# Fitting a nanobody to a nucleotidyltransferase

How can one binder cover greasy side chains and charged ones at the same time? This mostly helical site on a Pseudomonadota nucleotidyltransferase presents aromatic rings beside arginines and acidic residues. Covering the rings can shield them from water, but covering a charge can strip away water that it needs. Nothing here has been made or tested, so all structures and binding effects are predictions.

Target sequence: MSRDWTFYLEDIVESSTRVLDYTRGMTLDTFRNNDLVVDAVLRNLEVIGEAAKRLPKEARIAMPDIEWAKAAAFRDVIAHHYFGLNIGIVWDVVENKIPDIARSANALLKKVKSKNS

Starting nanobody: QVQLVESGGRLVQTGGSLRLSCAASGDTFSIILMGWFRQAPGKEREFVAAIDWRDGYTYYADSVAGRFTISRDNAKNTVALQMNSLKPEDTAIYYCAAAARISPTRQEVYWGQGTQVTVSS

Predicted complex (target, then binder):
Amino acid sequence: MSRDWTFYLEDIVESSTRVLDYTRGMTLDTFRNNDLVVDAVLRNLEVIGEAAKRLPKEARIAMPDIEWAKAAAFRDVIAHHYFGLNIGIVWDVVENKIPDIARSANALLKKVKSKNS
Amino acid sequence: QVQLVESGGRLVQTGGSLRLSCAASGDTFSIILMGWFRQAPGKEREFVAAIDWRDGYTYYADSVAGRFTISRDNAKNTVALQMNSLKPEDTAIYYCAAAARISPTRQEVYWGQGTQVTVSS
Repeated sequence: MSRDWTFYLEDIVESSTRVLDYTRGMTLDTFRNNDLVVDAVLRNLEVIGEAAKRLPKEARIAMPDIEWAKAAAFRDVIAHHYFGLNIGIVWDVVENKIPDIARSANALLKKVKSKNS
Repeated sequence: QVQLVESGGRLVQTGGSLRLSCAASGDTFSIILMGWFRQAPGKEREFVAAIDWRDGYTYYADSVAGRFTISRDNAKNTVALQMNSLKPEDTAIYYCAAAARISPTRQEVYWGQGTQVTVSS
């Protein structure tokens, strides 16, 4: 039995893990000065945001600590960044949102996969 | 290098409508987003609306959502802002902006000269 939305959950887990890996040990100052990391983070935030839009209510309820409406709006954060407005908003997402998203999404993915095996 | 020229700003009455236009020229293939910002006297420049040049996805500030519509014409490299139900607080200089990717890791933002919109009460 397959669940179509598990692909979106897998995307969230993979992309959030990549964001954490890319930014490990960084500060806002080192982040803003590393164009490659900033671009890689923006791309993964876009993936997370698009996947979050596709999560069904069932999945969102299973992860009640995550503000999924804000995650679904990551594309707005990225657009503001492209206009040069505030890298600090991107860093706030990395520092204060992504760890919880990664933790909650990974836990749910493991639960869903164990029931499907 | 991208050059932007806005047009369409004028005086309108509260409740009125106005359409702004912005024409892009130069290295327009590098554009990833085009949009509009505005700046009222004594305030910071604020985001109004943008459109993703690749897929047409649109973005709106909460203060204008439902009243303003951004659209594009890729053949003419133009973006338009249809402003309906105008309020005095919409009074500002409106700037067209383009975010362009000049390399895989670098972006630049280009700005127009601005067009004045004044909404009388």

Residues are numbered sequentially along each chain, not by an antibody scheme. Each candidate substitutes binder residues in the best design so far and is compared with that design.

## CDR2 and the aromatic patch

Does Tyr57→Asn weaken binding?

Prediction: Yes, it does. In the binder's CDR2 loop, Tyr57 lies against the target's Arg75, whereas the asparagine candidate cannot be placed reliably. A broad ring probably supports arginine's flat end better than a short amide can.

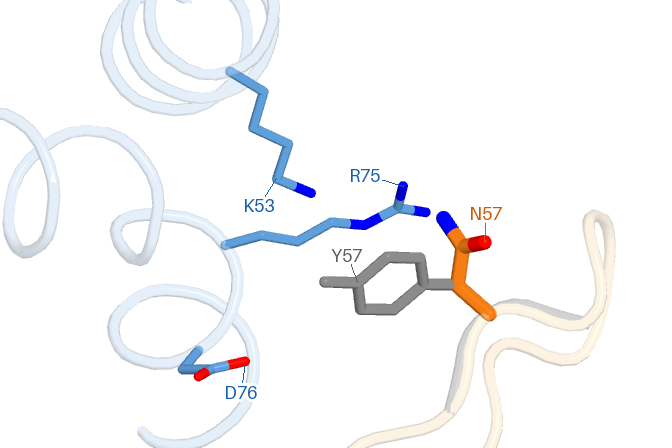
Tyr57→Asn laid onto the earlier pose near Lys53, Arg75 and Asp76, with the old side chain gray, the new one orange and target residues blue. Dashes in these pictures mark polar contacts in a single prediction; some don't hold up in repeat predictions, and the text doesn't count them.

What's the verdict on Ala97→Ser?

Prediction: Neutral, with binding about the same. Either small CDR3 residue sits against the target's Phe83. The binder's Gln107 gains a hydrogen bond to the target's His81 without evident benefit, so alanine stays.

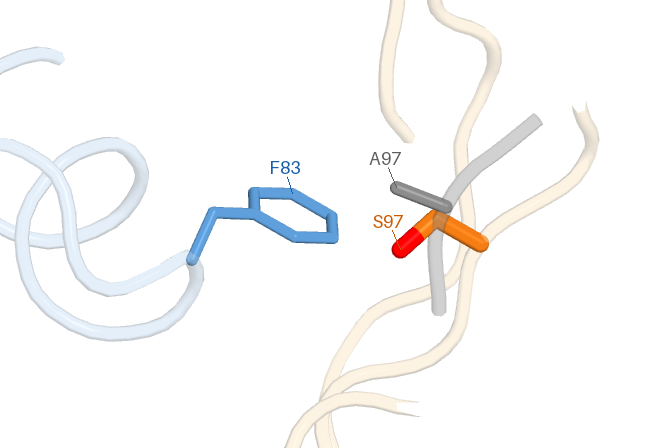
Ala97→Ser beside the target's Phe83.

Is Ile32→Val bad news for binding?

Prediction: No, it makes little difference. Valine is one carbon smaller but still reaches from CDR1 to the target's Tyr82, apparently preserving the useful contact. Isoleucine stays.

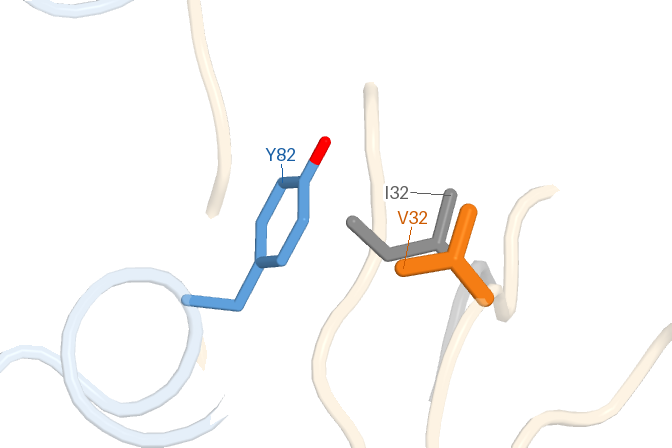
Ile32→Val beside the target's Tyr82.

## Around the target's Arg75

With Asp52→Leu and Thr105→Val, does the binder hold on any differently?

Prediction: Yes, it holds on better, and both are kept. Leucine in CDR2 gives up a salt bridge to the target's Arg75 and only grazes that residue and Glu46. Removing an acid near Glu46 may help. In CDR3, valine brushes the target's Asp35, where threonine brushed Asp35 and Leu36. The binder's framework Phe47 also gains contact with the target's Phe83 and Leu85. Neither substitution can be credited alone.

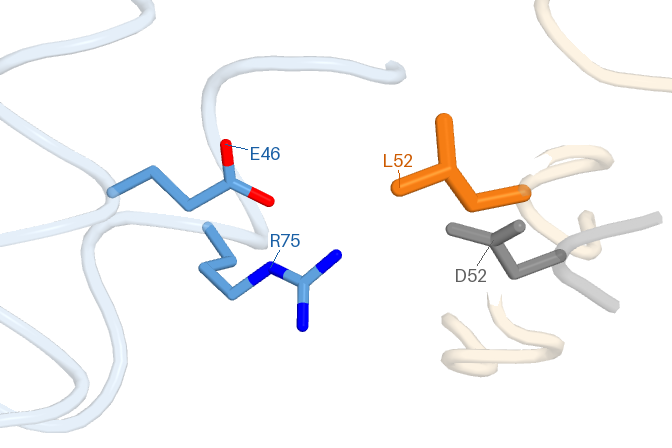
Asp52→Leu near the target's Glu46 and Arg75.

What do Tyr59→Phe and Gln107→Thr do to the interaction?

Prediction: They tighten it, and both carry forward. Phenylalanine in CDR2 still covers the target's Arg75, Asp76 and Ala79 but loses the hydrogen bond to Arg75's backbone. Threonine in CDR3 meets the target's Tyr82, as glutamine did. The contacts do not explain the gain or show which substitution supplies it.

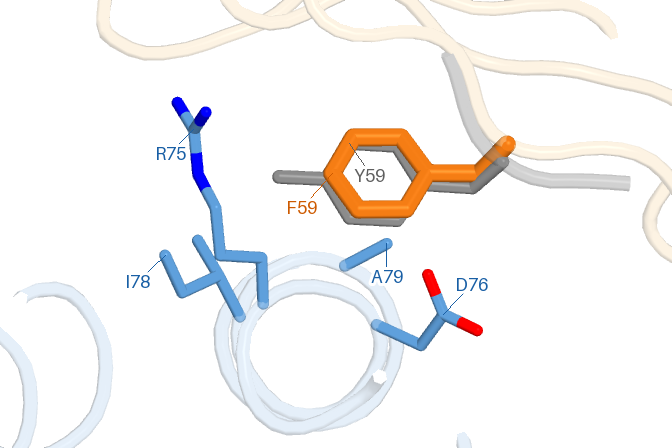
Tyr59→Phe near the target's Arg75, Asp76, Ile78 and Ala79.

Do Arg54→Leu and Tyr57→Phe weaken binding?

Prediction: Yes, greatly, and no dependable pose emerges. The binder's Arg54 had a salt bridge to the target's Glu46, despite lying near its Arg43 and Arg75. Leucine cannot form that bridge, while phenylalanine removes the hydroxyl from the ring beside Arg75. Either loss could matter.

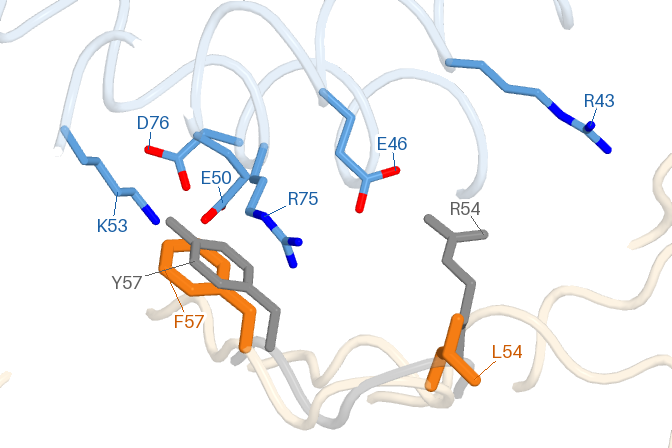
Arg54→Leu and Tyr57→Phe near the target's Arg43, Glu46, Arg75 and Asp76.

What's the verdict on Tyr57→Arg with Phe59→Tyr?

Prediction: Very unfavourable, with much weaker binding and an uncertain pose. Both original rings rest on the target's Arg75, and a new arginine might repel it. Restoring the hydroxyl at binder position 59 may also contribute.

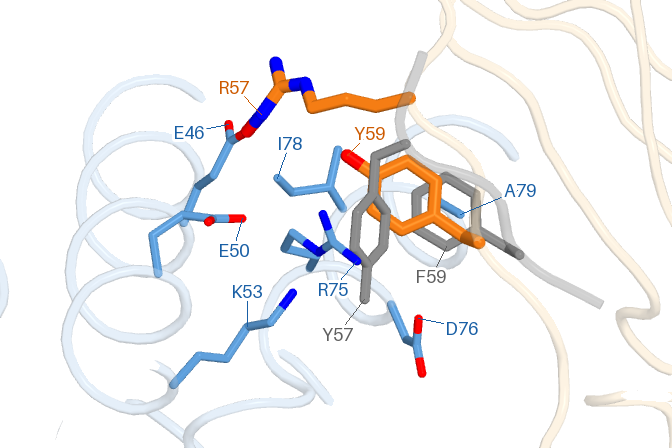
Tyr57→Arg and Phe59→Tyr near the target's Arg75, Asp76 and Ala79.

Is Leu52→Tyr bad news for binding?

Prediction: No, binding improves, and tyrosine is kept. Leucine had settled against the target's Ile78. Tyrosine instead lies on Arg75 and Ala79 and hydrogen-bonds to the backbone of both, so it probably wins by combining a broad surface with a polar anchor. The binder's Val105 and Arg106 also gain contact with the target's Asp39 and Asp35, respectively, although its Arg54 loses the bridge to Glu46.

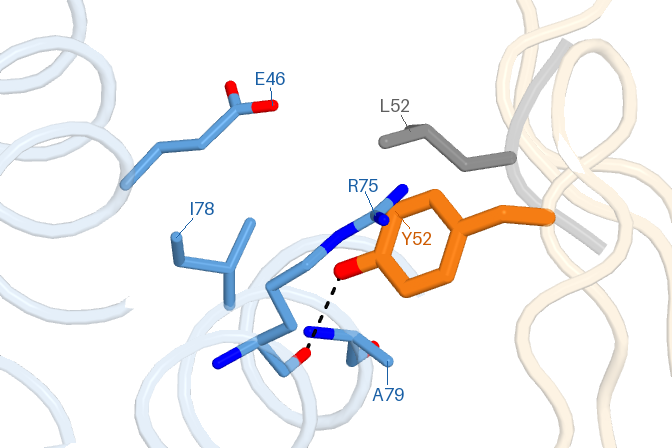
Leu52→Tyr near the target's Glu46, Arg75, Ile78 and Ala79.

With Tyr52→Asp, does the binder hold on any differently?

Prediction: Yes, its hold weakens, so tyrosine stays. Aspartate restores the salt bridge to the target's Arg75 but sits near the negative Glu46 and forfeits the ring's packing and backbone hydrogen bonds. The binder's Tyr57 also loses a hydrogen bond to the target's Asp76. One charge pair seems too little compensation.

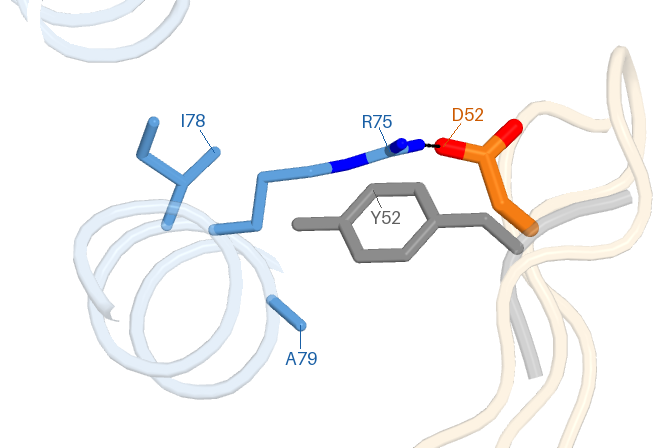
Tyr52→Asp near the target's Arg75, Ile78 and Ala79.

What do Asp55→Ile and Ala99→Thr do to the interaction?

Prediction: They loosen it sharply, leaving the pose unresolved. Isoleucine cannot replace Asp55's salt bridge from CDR2 to the target's Arg75. Threonine brings a hydroxyl to where CDR3's Ala99 meets the target's Tyr82 and Phe83. Either could be responsible.

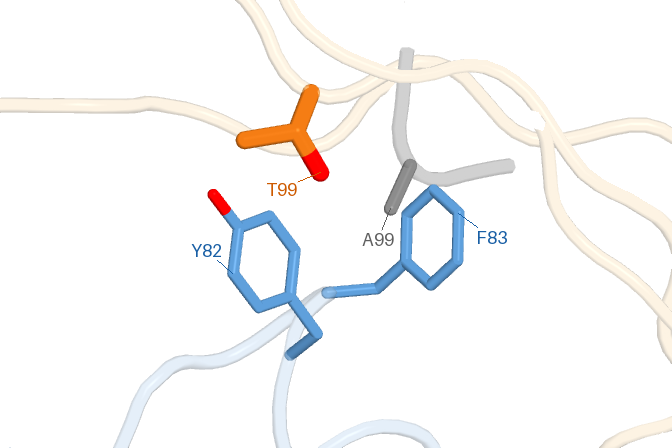
Ala99→Thr beside the target's Tyr82 and Phe83.

## The CDR loops and neighbouring framework

Does Pro104→Glu weaken binding?

Prediction: No, binding looks much the same. The backbone of this CDR3 proline hydrogen-bonds to the target's Arg43. Glutamate only skims that arginine and forms no salt bridge despite its opposite charge. Proline stays.

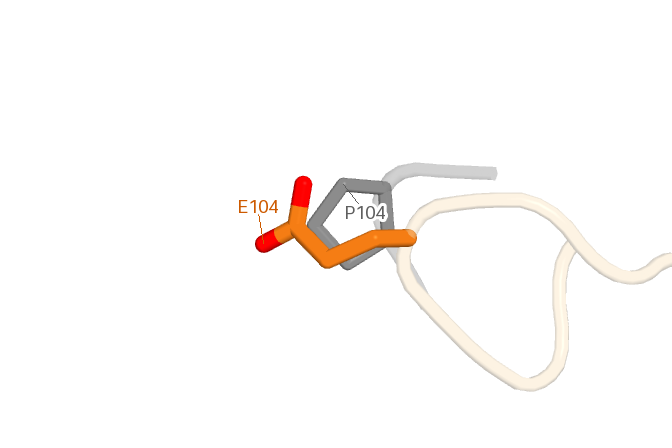
Pro104→Glu, with no target residue close enough to be drawn.

What's the verdict on Phe59→Ile?

Prediction: Favourable, with stronger binding, and isoleucine is kept. The ring touched the target's Asp76, Ala79 and His80, while isoleucine retains only Asp76. However, the binder's Phe47 and Ala50 now both meet the target's Phe83. The smaller side chain may let this neighbouring surface seat better.

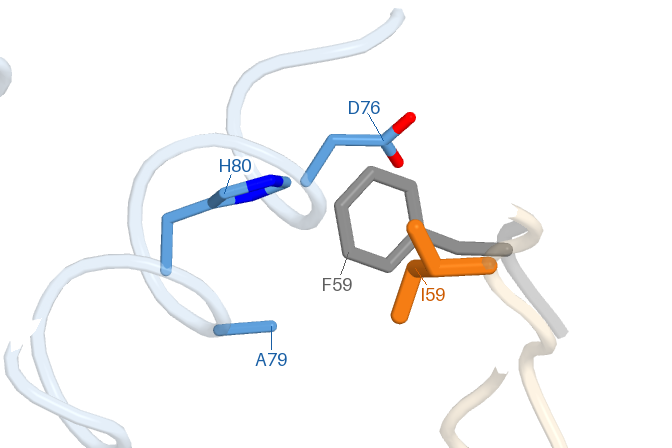
Phe59→Ile near the target's Asp76, Ala79 and His80.

Is Tyr52→Glu bad news for binding?

Prediction: Yes, binding suffers. Like aspartate, glutamate pairs with the target's Arg75 but approaches Glu46 and gives up tyrosine's packing and backbone bonds. The binder's Leu33 also loses contact with the target's Tyr82. Extra reach apparently does not rescue an acid here.

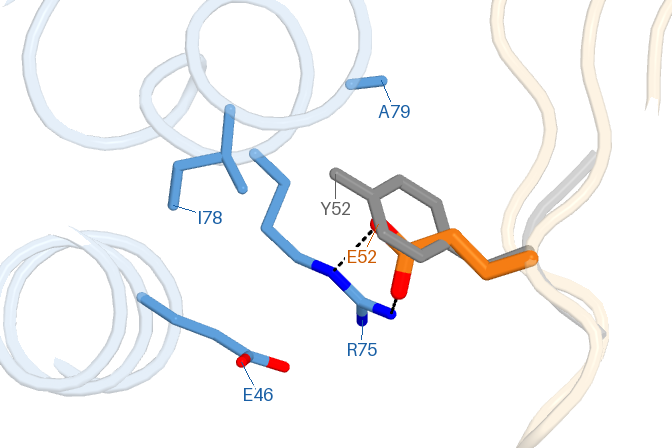
Tyr52→Glu near the target's Glu46, Arg75, Ile78 and Ala79.

With Met34→Leu, does the binder hold on any differently?

Prediction: Not really. Both CDR1 residues make only glancing contact with the target's Phe83, which may explain the tolerance. The binder's Phe47 slips off that ring at no clear cost. Methionine stays.

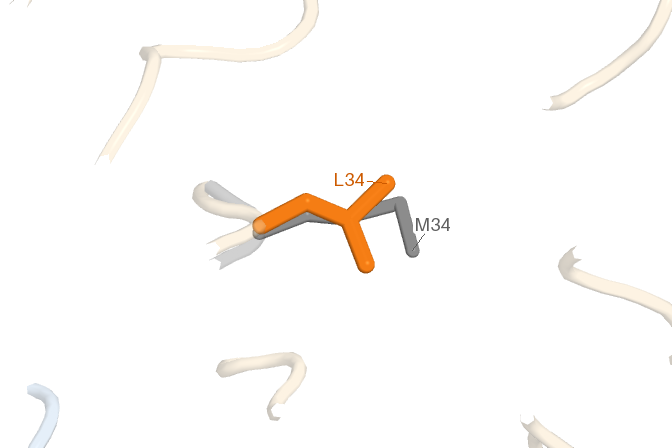
Met34→Leu, with no target residue close enough to be drawn.

## CDR3 and the charged surfaces

What does Thr107→Lys do to the interaction?

Prediction: It loosens it. Lysine keeps threonine's contact with the target's Tyr82 and adds a salt bridge to Asp39. Yet the binder's Val105 leaves Asp39, and its Phe47 trades the target's Phe83 and Leu85 for His80. The long side chain may disturb more packing than its charge repays.

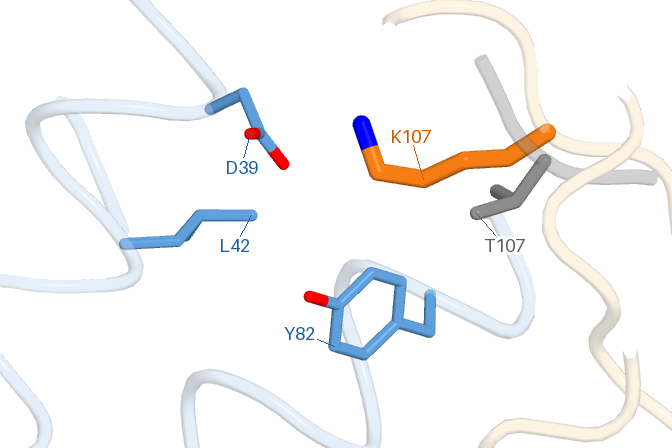
Thr107→Lys near the target's Asp39, Leu42 and Tyr82.

Do Asp55→Trp and Pro104→Arg weaken binding?

Prediction: Yes, severely. Tryptophan rests on the target's Arg75 but loses the salt bridge. Arginine grazes the target's Asp39, where proline had lightly touched Asp39 and Arg43. The binder's Phe47 and Ala50 both leave the target's Phe83. Both candidates lacking Asp55 fare badly, suggesting that its charge matters, though each carries a second substitution.

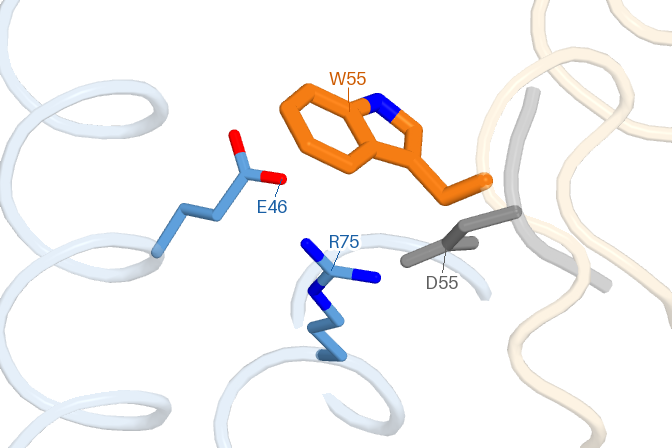
Asp55→Trp near the target's Glu46 and Arg75.

What's the verdict on Arg106→Glu?

Prediction: Neutral, with binding essentially unchanged. Both side chains lie against the target's Asp35, even though glutamate shares its charge. Water may screen the repulsion here. Arginine stays.

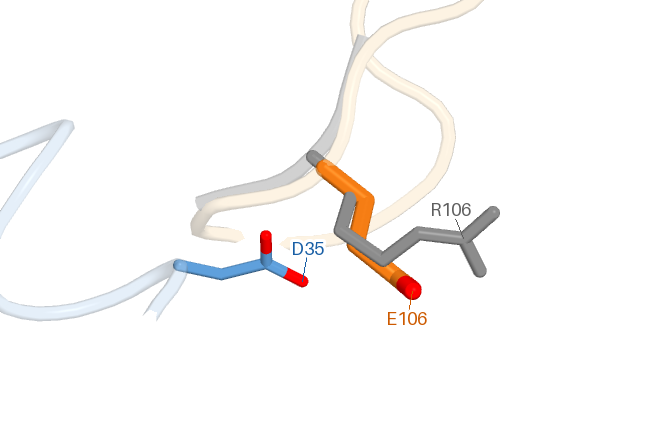
Arg106→Glu beside the target's Asp35.

Is Ala99→Ile bad news for binding?

Prediction: No, binding stays about level. Isoleucine meets the target's Tyr82 and Phe83 as alanine does, while the binder's Phe47 and Val109 lose contact with Phe83. The added bulk may simply replace its neighbours' packing. Alanine stays.

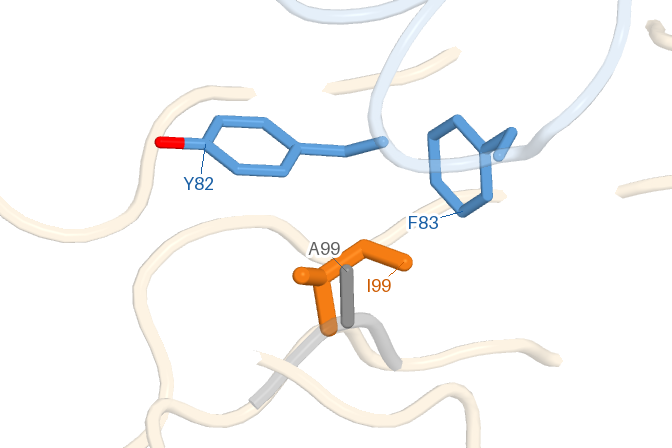
Ala99→Ile beside the target's Tyr82 and Phe83.

## The whole interface

The best design overall is the Phe59→Ile candidate, which differs from the start by Asp52→Tyr, Tyr59→Ile, Thr105→Val and Gln107→Thr. It is predicted to bind far better than the start, with a confidently modelled interface.

Final nanobody: QVQLVESGGRLVQTGGSLRLSCAASGDTFSIILMGWFRQAPGKEREFVAAIYWRDGYTIYADSVAGRFTISRDNAKNTVALQMNSLKPEDTAIYYCAAAARISPVRTEVYWGQGTQVTVSS

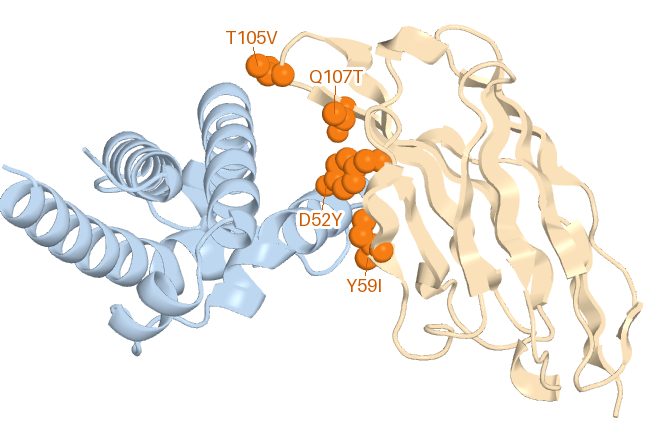
The final complex, with the target pale blue, the binder pale orange and side chains that differ from the start as orange spheres.

What does this target want from a binder?

The predictions favour a largely nonpolar cradle for the target's Tyr82, Phe83 and Leu85. The binder builds it from Ile32, Leu33, Phe37, Phe47, Ala50, Ala97, Ala99, Thr107 and Val109. Modest substitutions at positions 32 and 97, or more bulk at 99, bring no advantage.

Around the target's Arg75, they favour tyrosine at binder position 52 for packing and backbone hydrogen bonds, and tyrosine at 57 to lie on Arg75 and bond to Asp76. Isoleucine is preferred to phenylalanine at 59. Keeping Asp55 for its salt bridge looks prudent, though it is never replaced alone. Across the interface, the binder's Arg101 pairs with the target's Asp39, with Val105 packed alongside.

The predictions weigh against an acid at binder position 52, asparagine at 57 and lysine at 107. At both 52 and 107, a new salt bridge comes with lost packing and weaker predicted binding, so a charge pair should be judged by what it displaces.